Designing a minibinder against a Nocardiaceae polyketide cyclase

A histidine projects from a helix of this polyketide cyclase from Nocardiaceae, with a leucine and a methionine forming a hydrophobic patch beside it. The starting design, an 86-residue minibinder, lays a β-sheet across that helix and the neighbouring loops. All structures and outcomes here are computed predictions, and no binding was measured.

Target sequence: MPAKQEIISEVVRTNHGATKVWEVAKSPASLHLWHPGITSSKLENYVREVVMEGGAVIFERITATDDSNRSYSYAYVDGPLAMSNFTSTFTVNPCGPDASEVSWSAQFDKDDSSAETAALVEHMYRAGLTGLQEYLDTVLGTVHSGEVR

Starting binder: MNSIKKKEYKVSLNGLDLTVYFFRLKLNSKGGPKFLYIFFAEDENGNILFFSMIKNDDDDDEEVLKKFIEKAKKKLEKRKKKKKKQ

Predicted complex (target, then binder):
């Protein structure tokens, strides 16, 4: 059955509890700290400005934040990709006290070029989540002078 | 409408057989770089081992591929040292 939207759904397992992972990743402006393709992320008045390694700029509007379910959602506003009605959700789910599952999913309207665009988004999410796994191991496994955030 | 070009290569790096591919985007820039290449290197199981973006003034795909390959070699060496130490 043909779908009218492209769907991206990427998931990784982490060896850190969901609350700790969420505290590291819950700010939409934390993206550049862990996503290897992003050099800057700033949030002002619900709009996230993302600067990619190559200098391309993306603007995204944060549309929902749900701290109790460890999730935030956003929409694509402007950037180098041609995507209509793009929405995305980033979620941290618990997998017991010392493990979690990070989900990054999106959807946008199909058109003649959307399959290539969806493949790029999928790969960006996979690369980002792999980077997050490595970042979490560094930040949560490295504690100095008793300071923990 | 922005168009995306995708191109794929089979390469051997540091004894690993990898699929290297990029997505190329044209940037709307007056005087700066005009293309953004987003590169991925995957192992035979589909795991993304590393990822990088490279700006270029033109669409010389082979020249940009050379730049990515050099970056990939350095990252693979760094990952091996990190795993060996662990």
């Amino acid at each position: 059955m043909p779908a009218k939207q492209e769907i991206i759904s990427e998931v990784v397992r982490t060896n850190h509890g969901a609350t700790k992972v969420w505290e590291v990743a819950k700010s939409p402006a934390s993206l550049h700290l862990w996503h290897p393709g992003i050099t800057s992320s700033k949030l002002e008045n619900y709009v996230r400005e993302v600067v990619m390694e190559g200098g391309a700029v993306i603007f995204e509007r944060i549309t929902a934040t749900d701290d109790s379910n460890r999730s935030y959602s956003y929409a694509y506003v402007d950037g180098p990709l041609a995507m209509s009605n793009f929405t995305s959700t980033f979620t941290v789910n618990p997998c017991g006290p010392d493990a979690s599952e990070v989900s990054w999913s999106a959807q946008f309207d199909k058109d003649d070029s959307s399959a290539e665009t969806a493949a790029l988004v999928e790969h960006m999410y996979r690369a980002g989540l792999t980077g997050l796994q490595e970042y979490l191991d560094t930040v949560l496994g490295t504690v100095h002078s008793g300071e923990v955030r | 409408m922005n168009s995306i070009k995708k191109k794929e290569y089979k390469v051997s790096l540091n004894g690993l057989d990898l699929t290297v591919y990029f997505f190329r985007l044209k940037l709307n820039s007056k005087g700066g770089p005009k293309f953004l290449y987003i590169f991925f290197a995957e192992d035979e199981n589909g795991n993304i081992l590393f990822f990088s973006m490279i700006k270029n003034d033109d669409d010389d795909d082979e020249e940009v591929l050379k730049k990515f390959i050099e970056k990939a070699k350095k990252k693979l060496e760094k990952r091996k040292k990190k795993k060996k130490k662990q």

Trial 1. I4N/Y21P leaves predicted binding unchanged, so the starting design stays. On the binder's first strand, Ile4 touches target Thr117, whereas asparagine meets Glu116. On the second, proline keeps Tyr21's contact with the target histidine, His123, but lacks the hydrogen bond. The binder shifts, losing its salt bridge to target Arg126 while gaining contacts with target Pro80 and Met52, which may compensate.

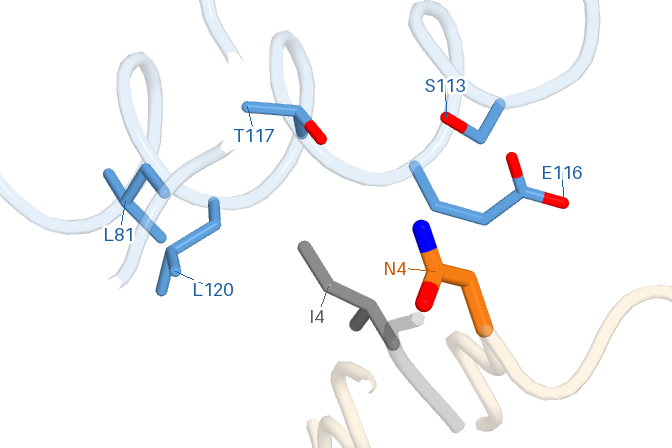
I4N, with the old side chain in gray, the new one in orange, and target residues including Glu116 and Thr117 in blue. Throughout, dashed lines are the polar contacts of just the one model drawn; the text follows the consensus of the predictions, so the two can differ.

Trial 2. F23I/F40R underperforms the starting design in silico. Binder Phe40, on the third strand, covers target Leu120, His123 and Met124. Arginine hydrogen-bonds to His123 but leaves both hydrophobic residues and brings its positive charge near target Arg126. Binder Ile23, meanwhile, trades target Ala119 for His123. Poorer burial and charge repulsion are plausible costs, though the two changes cannot be separated.

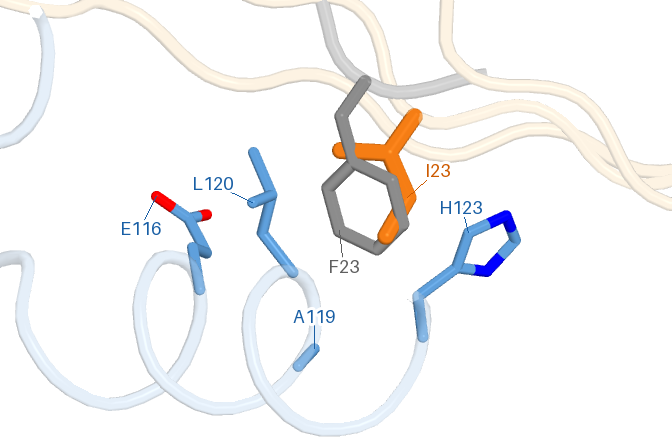
F23I beside target Ala119, Leu120 and His123.

Trial 3. F23E/I48W is predicted to bind far worse than the starting design. Binder Phe23 had rested against target Ala119 and Leu120, and Ile48, in a binder loop, against target Arg126. The variant cannot be placed reliably, so there are no new contacts to read. A carboxylate on a hydrophobic surface or an oversized indole could be responsible.

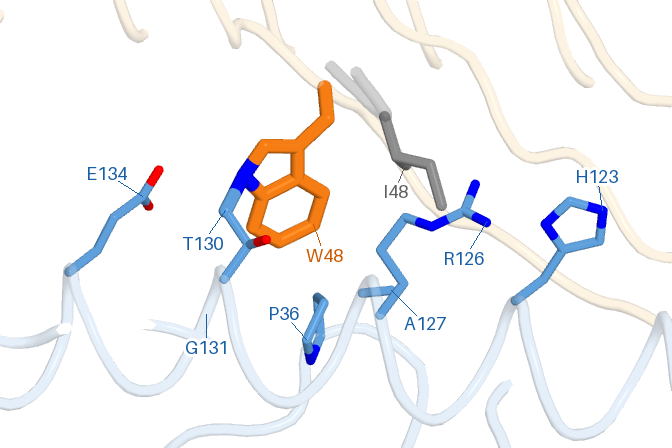
I48W near target Arg126, Ala127 and Thr130.

Trial 4. With Y21R/M53R, predicted binding is greatly reduced. Binder Tyr21 had hydrogen-bonded to target His123, while Met53, on the fourth strand, had nestled among target Gly37, Met52, Glu53 and Met124. No trustworthy arrangement emerges for the variant. Despite the nearby glutamate, the methionine's niche may suit a charged group poorly, but either arginine could be at fault.

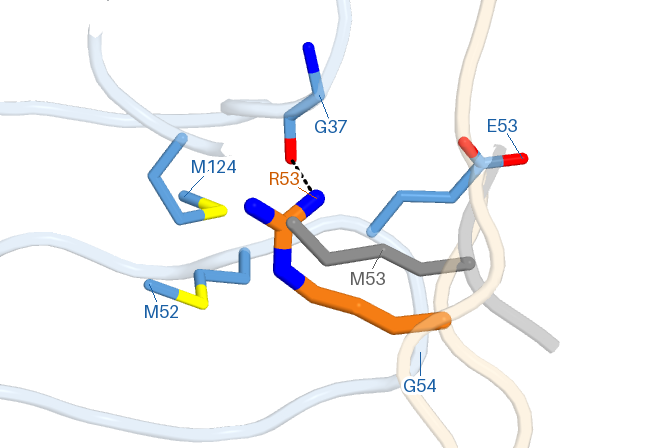
M53R among target Gly37, Met52, Glu53 and Met124.

Trial 5. F23L alone is far inferior to the starting design by the score. Leucine is still hydrophobic, yet without the ring over target Ala119 and Leu120 the binder's position becomes uncertain. This isolates binder Phe23 as important and suggests that its broad, flat face fits the helix better than a branched chain does.

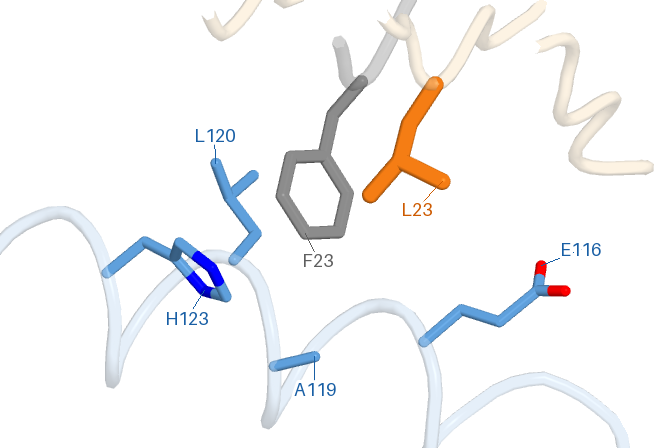
F23L facing target Ala119, Leu120 and His123.

Trial 6. F40I/M53L performs about as well as the starting design in silico and is not kept. Binder Ile40 reaches only target His123, giving up Leu120 and Met124. Binder Leu53 also loses target Met124 but preserves the loop contacts, including the backbone hydrogen bond to target Glu53. Both positions seem to tolerate another hydrophobic side chain.

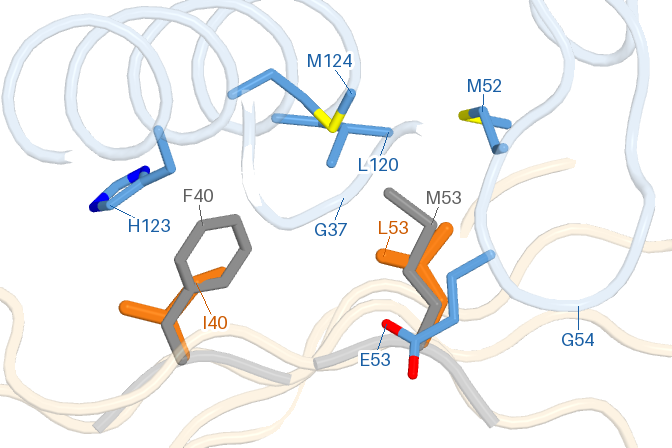
M53L and F40I with target Glu53, Leu120, His123 and Met124.

Trial 7. I38Y is predicted to bind worse than the starting design. From the third strand, isoleucine touches target Leu120, and tyrosine extends to Met124 as well. However, binder Phe51 loses that methionine, and binder Met53 loses its backbone hydrogen bond to target Glu53. The larger ring probably crowds the neighbouring strand.

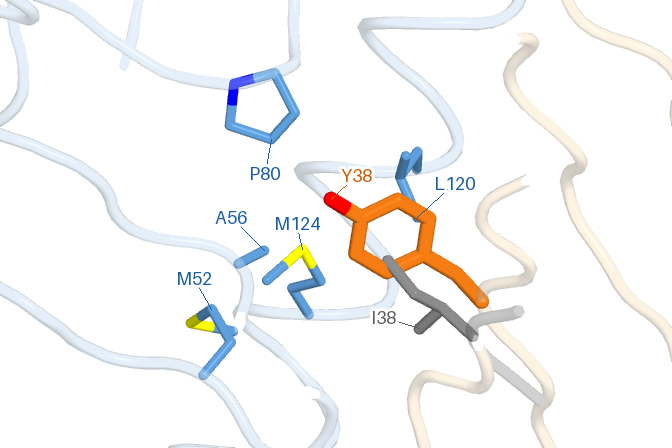
I38Y next to target Leu120 and Met124.

Trial 8. I4V/I38V makes no appreciable difference to predicted binding and is set aside. Each change trims a single carbon. Binder Val38 still reaches target Leu120, while position 4 moves from target Thr117 to Glu116. A backbone hydrogen bond between binder Gly46 and target Arg126 disappears without evident cost.

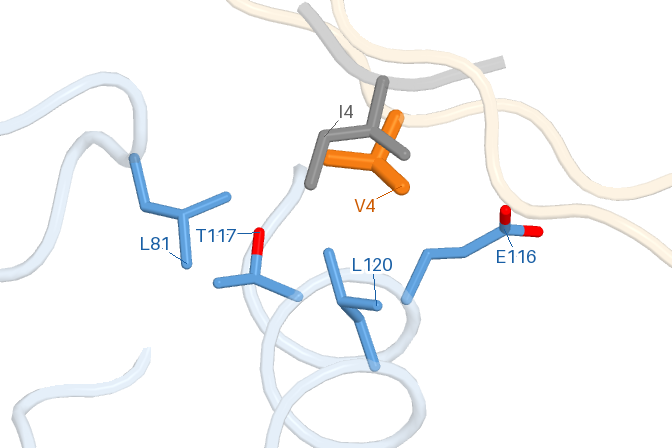
I4V near target Glu116, Thr117 and Leu120.

Trial 9. F23A reduces predicted binding relative to the starting design. The methyl group still touches target Leu120 but no longer Ala119, and binder Ser52 loses its hydrogen bond to target Glu53. Again the ring appears valuable, although the contacts do not explain why alanine costs less than leucine.

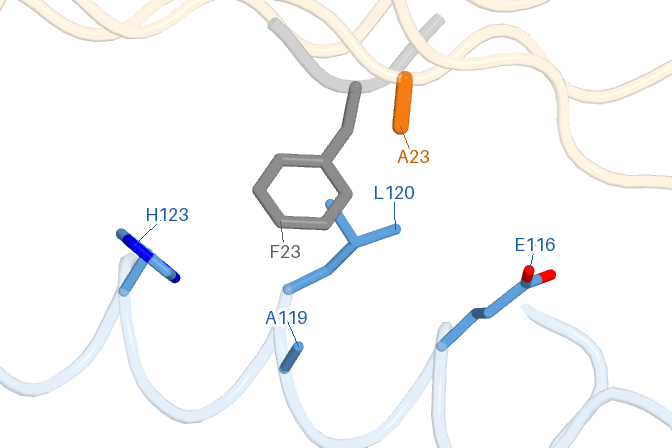
F23A opposite target Ala119 and Leu120.

Trial 10. I48V outperforms the starting design in silico and becomes the best design so far. The smaller loop residue keeps target Arg126 and adds Ala127, and binder Lys6 now meets target Ala119. Valine may let the loop settle closer to the helix. The gain comes despite the loss of the hydrogen bonds from binder Tyr21 and Gly46, suggesting that neither is essential.

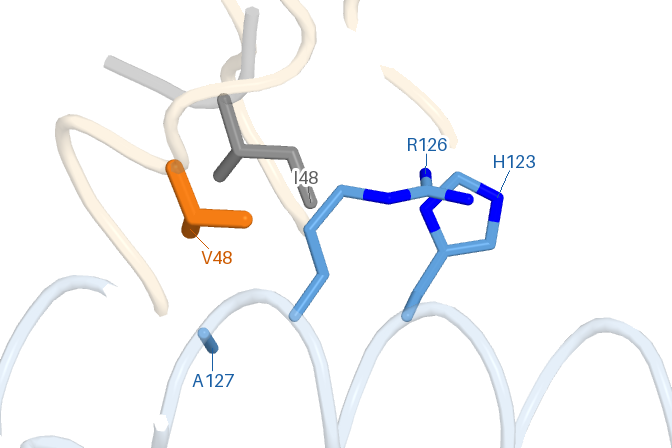
I48V alongside target His123, Arg126 and Ala127.

Trial 11. Adding I54G/N56S improves predicted binding, and both changes are carried forward. Neither original residue, on the fourth strand, has a lasting contact with the target. The new glycine only grazes the target's own Gly54, and the serine stays clear. Elsewhere, binder Leu25 gains target Pro80 and binder Lys55 gains target Gly55, so the benefit may be indirect, through the seating of the sheet. Neither change can be credited alone.

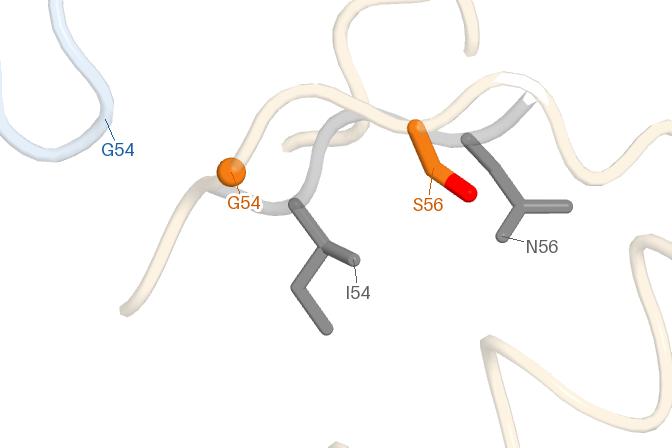
I54G and N56S with target Gly54.

Trial 12. F50Y/F51M is superior by the score to the best design so far and replaces it. On the fourth strand, Met51 touches the same target residues as the phenylalanine did: Pro36, Gly37, Met124 and Ala127. Position 50 makes no persistent contact before or after. Binder Met53 regains target Gly37 and Met124, perhaps because a flexible neighbour leaves it room, though the tyrosine may also contribute.

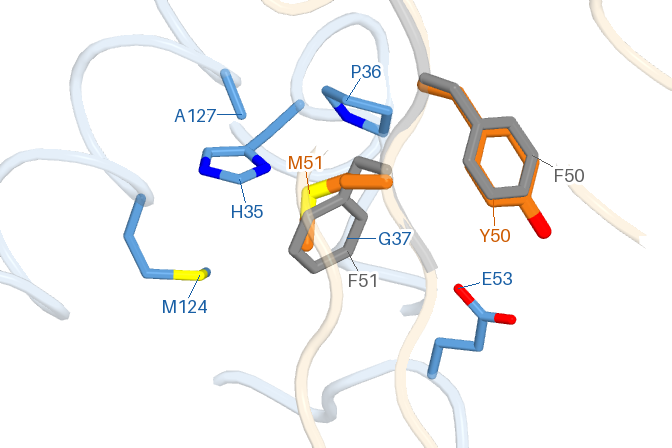
F51M and F50Y near target Pro36, Gly37, Met124 and Ala127.

Trial 13. K55Y underperforms the trial 12 design in silico. On the fourth strand, tyrosine keeps the lysine's contact with target Ala56 and adds Pro80. But binder Leu25 loses that proline, and binder Ile4 and Lys6 let go of target Leu120 and Ala119, respectively. The ring may displace Leu25 and disturb the sheet's fit.

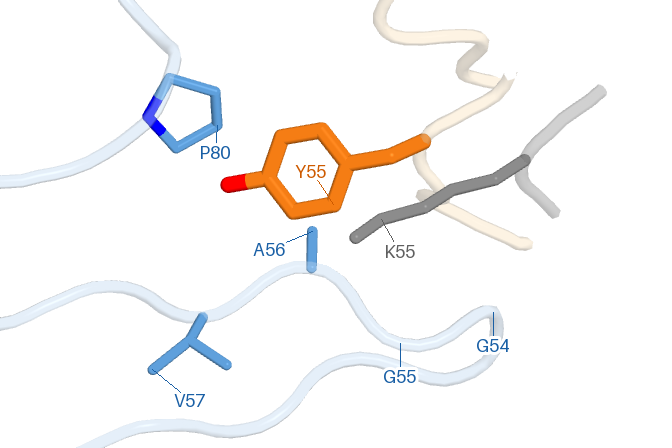
K55Y beside target Ala56 and Pro80.

Trial 14. Predicted binding is unchanged by K6R/K75F, so the trial 12 design stands. On the first strand, arginine lies against target Ala119 as lysine did, one long cationic chain replacing another. Position 75, on the binder's helix, does not consistently reach the target with either side chain.

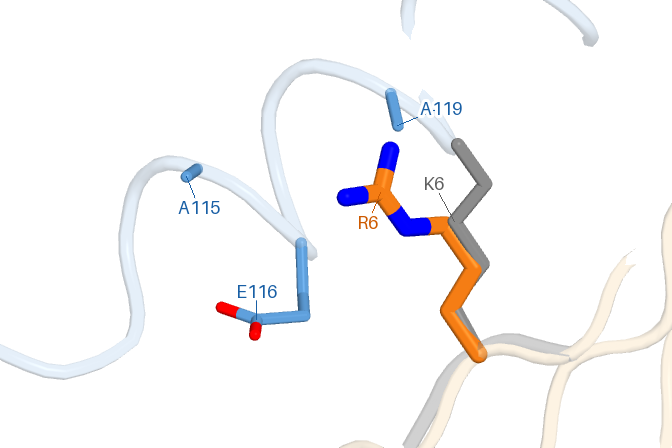
K6R near target Ala115, Glu116 and Ala119.

Trial 15. I38V/K83L is predicted to bind worse than the best design so far. Binder Val38 retains target Leu120, and helix position 83 has no regular partner on the target either way. Yet binder Ile4, Lys6 and Leu25 lose the same contacts as in trial 13. Since I38V is tolerated in trial 8, the cost could come from K83L or from the valine's different context, and the contacts cannot tell us which.

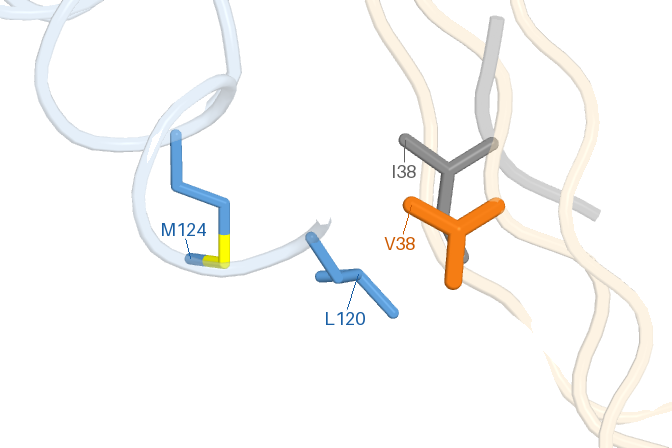
I38V with target Leu120 and Met124.

Trial 16. I4Y/G54R sharply reduces predicted binding against the best design so far. Binder Tyr4 keeps target Glu116 and Leu120, adds Ser113 and hydrogen-bonds to Thr117, while binder Arg54 leans on the target glycine that was only grazed before. However, binder Leu25 loses target Pro80 and Leu81, and binder Lys6 loses target Ala119. One or both bulky replacements may lever the sheet out of position.

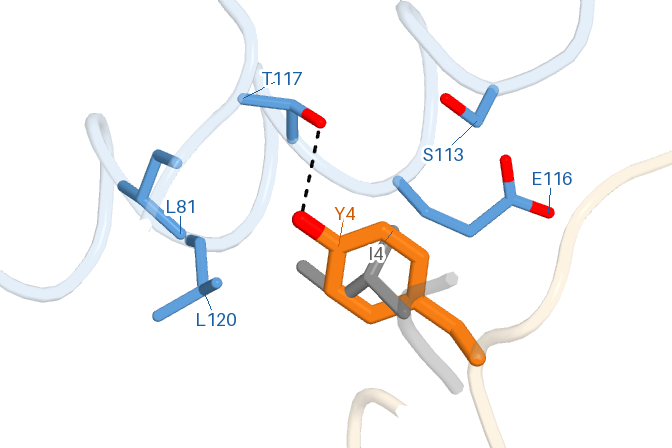
I4Y among target Ser113, Glu116, Thr117 and Leu120.

The best design overall comes from trial 12. It carries I48V/F50Y/F51M/I54G/N56S and is predicted to bind far better than the start, with a confidently modelled interface.

Final binder: MNSIKKKEYKVSLNGLDLTVYFFRLKLNSKGGPKFLYIFFAEDENGNVLYMSMGKSDDDDDEEVLKKFIEKAKKKLEKRKKKKKKQ

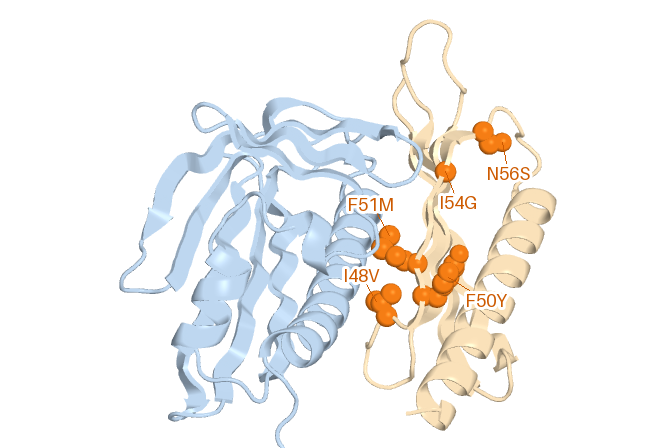
The final complex, with the target in pale blue, the binder in pale orange, and side chains that differ from the start as orange spheres.

The predictions favor a hydrophobic sheet face over target Leu120, His123 and Met124. Binder position 23 has the clearest preference, for phenylalanine, since every variant replacing it fares worse. Positions 40 and 53 appear to want hydrophobic side chains with some latitude in shape, and position 38 prefers isoleucine to tyrosine. Binder Leu25 ties this core to target Pro80 and Leu81.

Around the core, the predictions favor valine at binder position 48, against target Arg126 and Ala127. Binder Met51 and Gly54 also belong to improved designs, though each arrives with a second change. At the rim, binder Glu42 and Arg79 form salt bridges with target Arg126 and Glu134, and binder Ser52 hydrogen-bonds to target Glu53, but none of these is tested directly. The computed results argue against charges at binder positions 23, 40 and 53 and extra bulk at 4, 38, 48, 54 and 55, with the caveat that most of that evidence comes from paired changes. A larger side chain that gains contacts of its own often costs its neighbours theirs.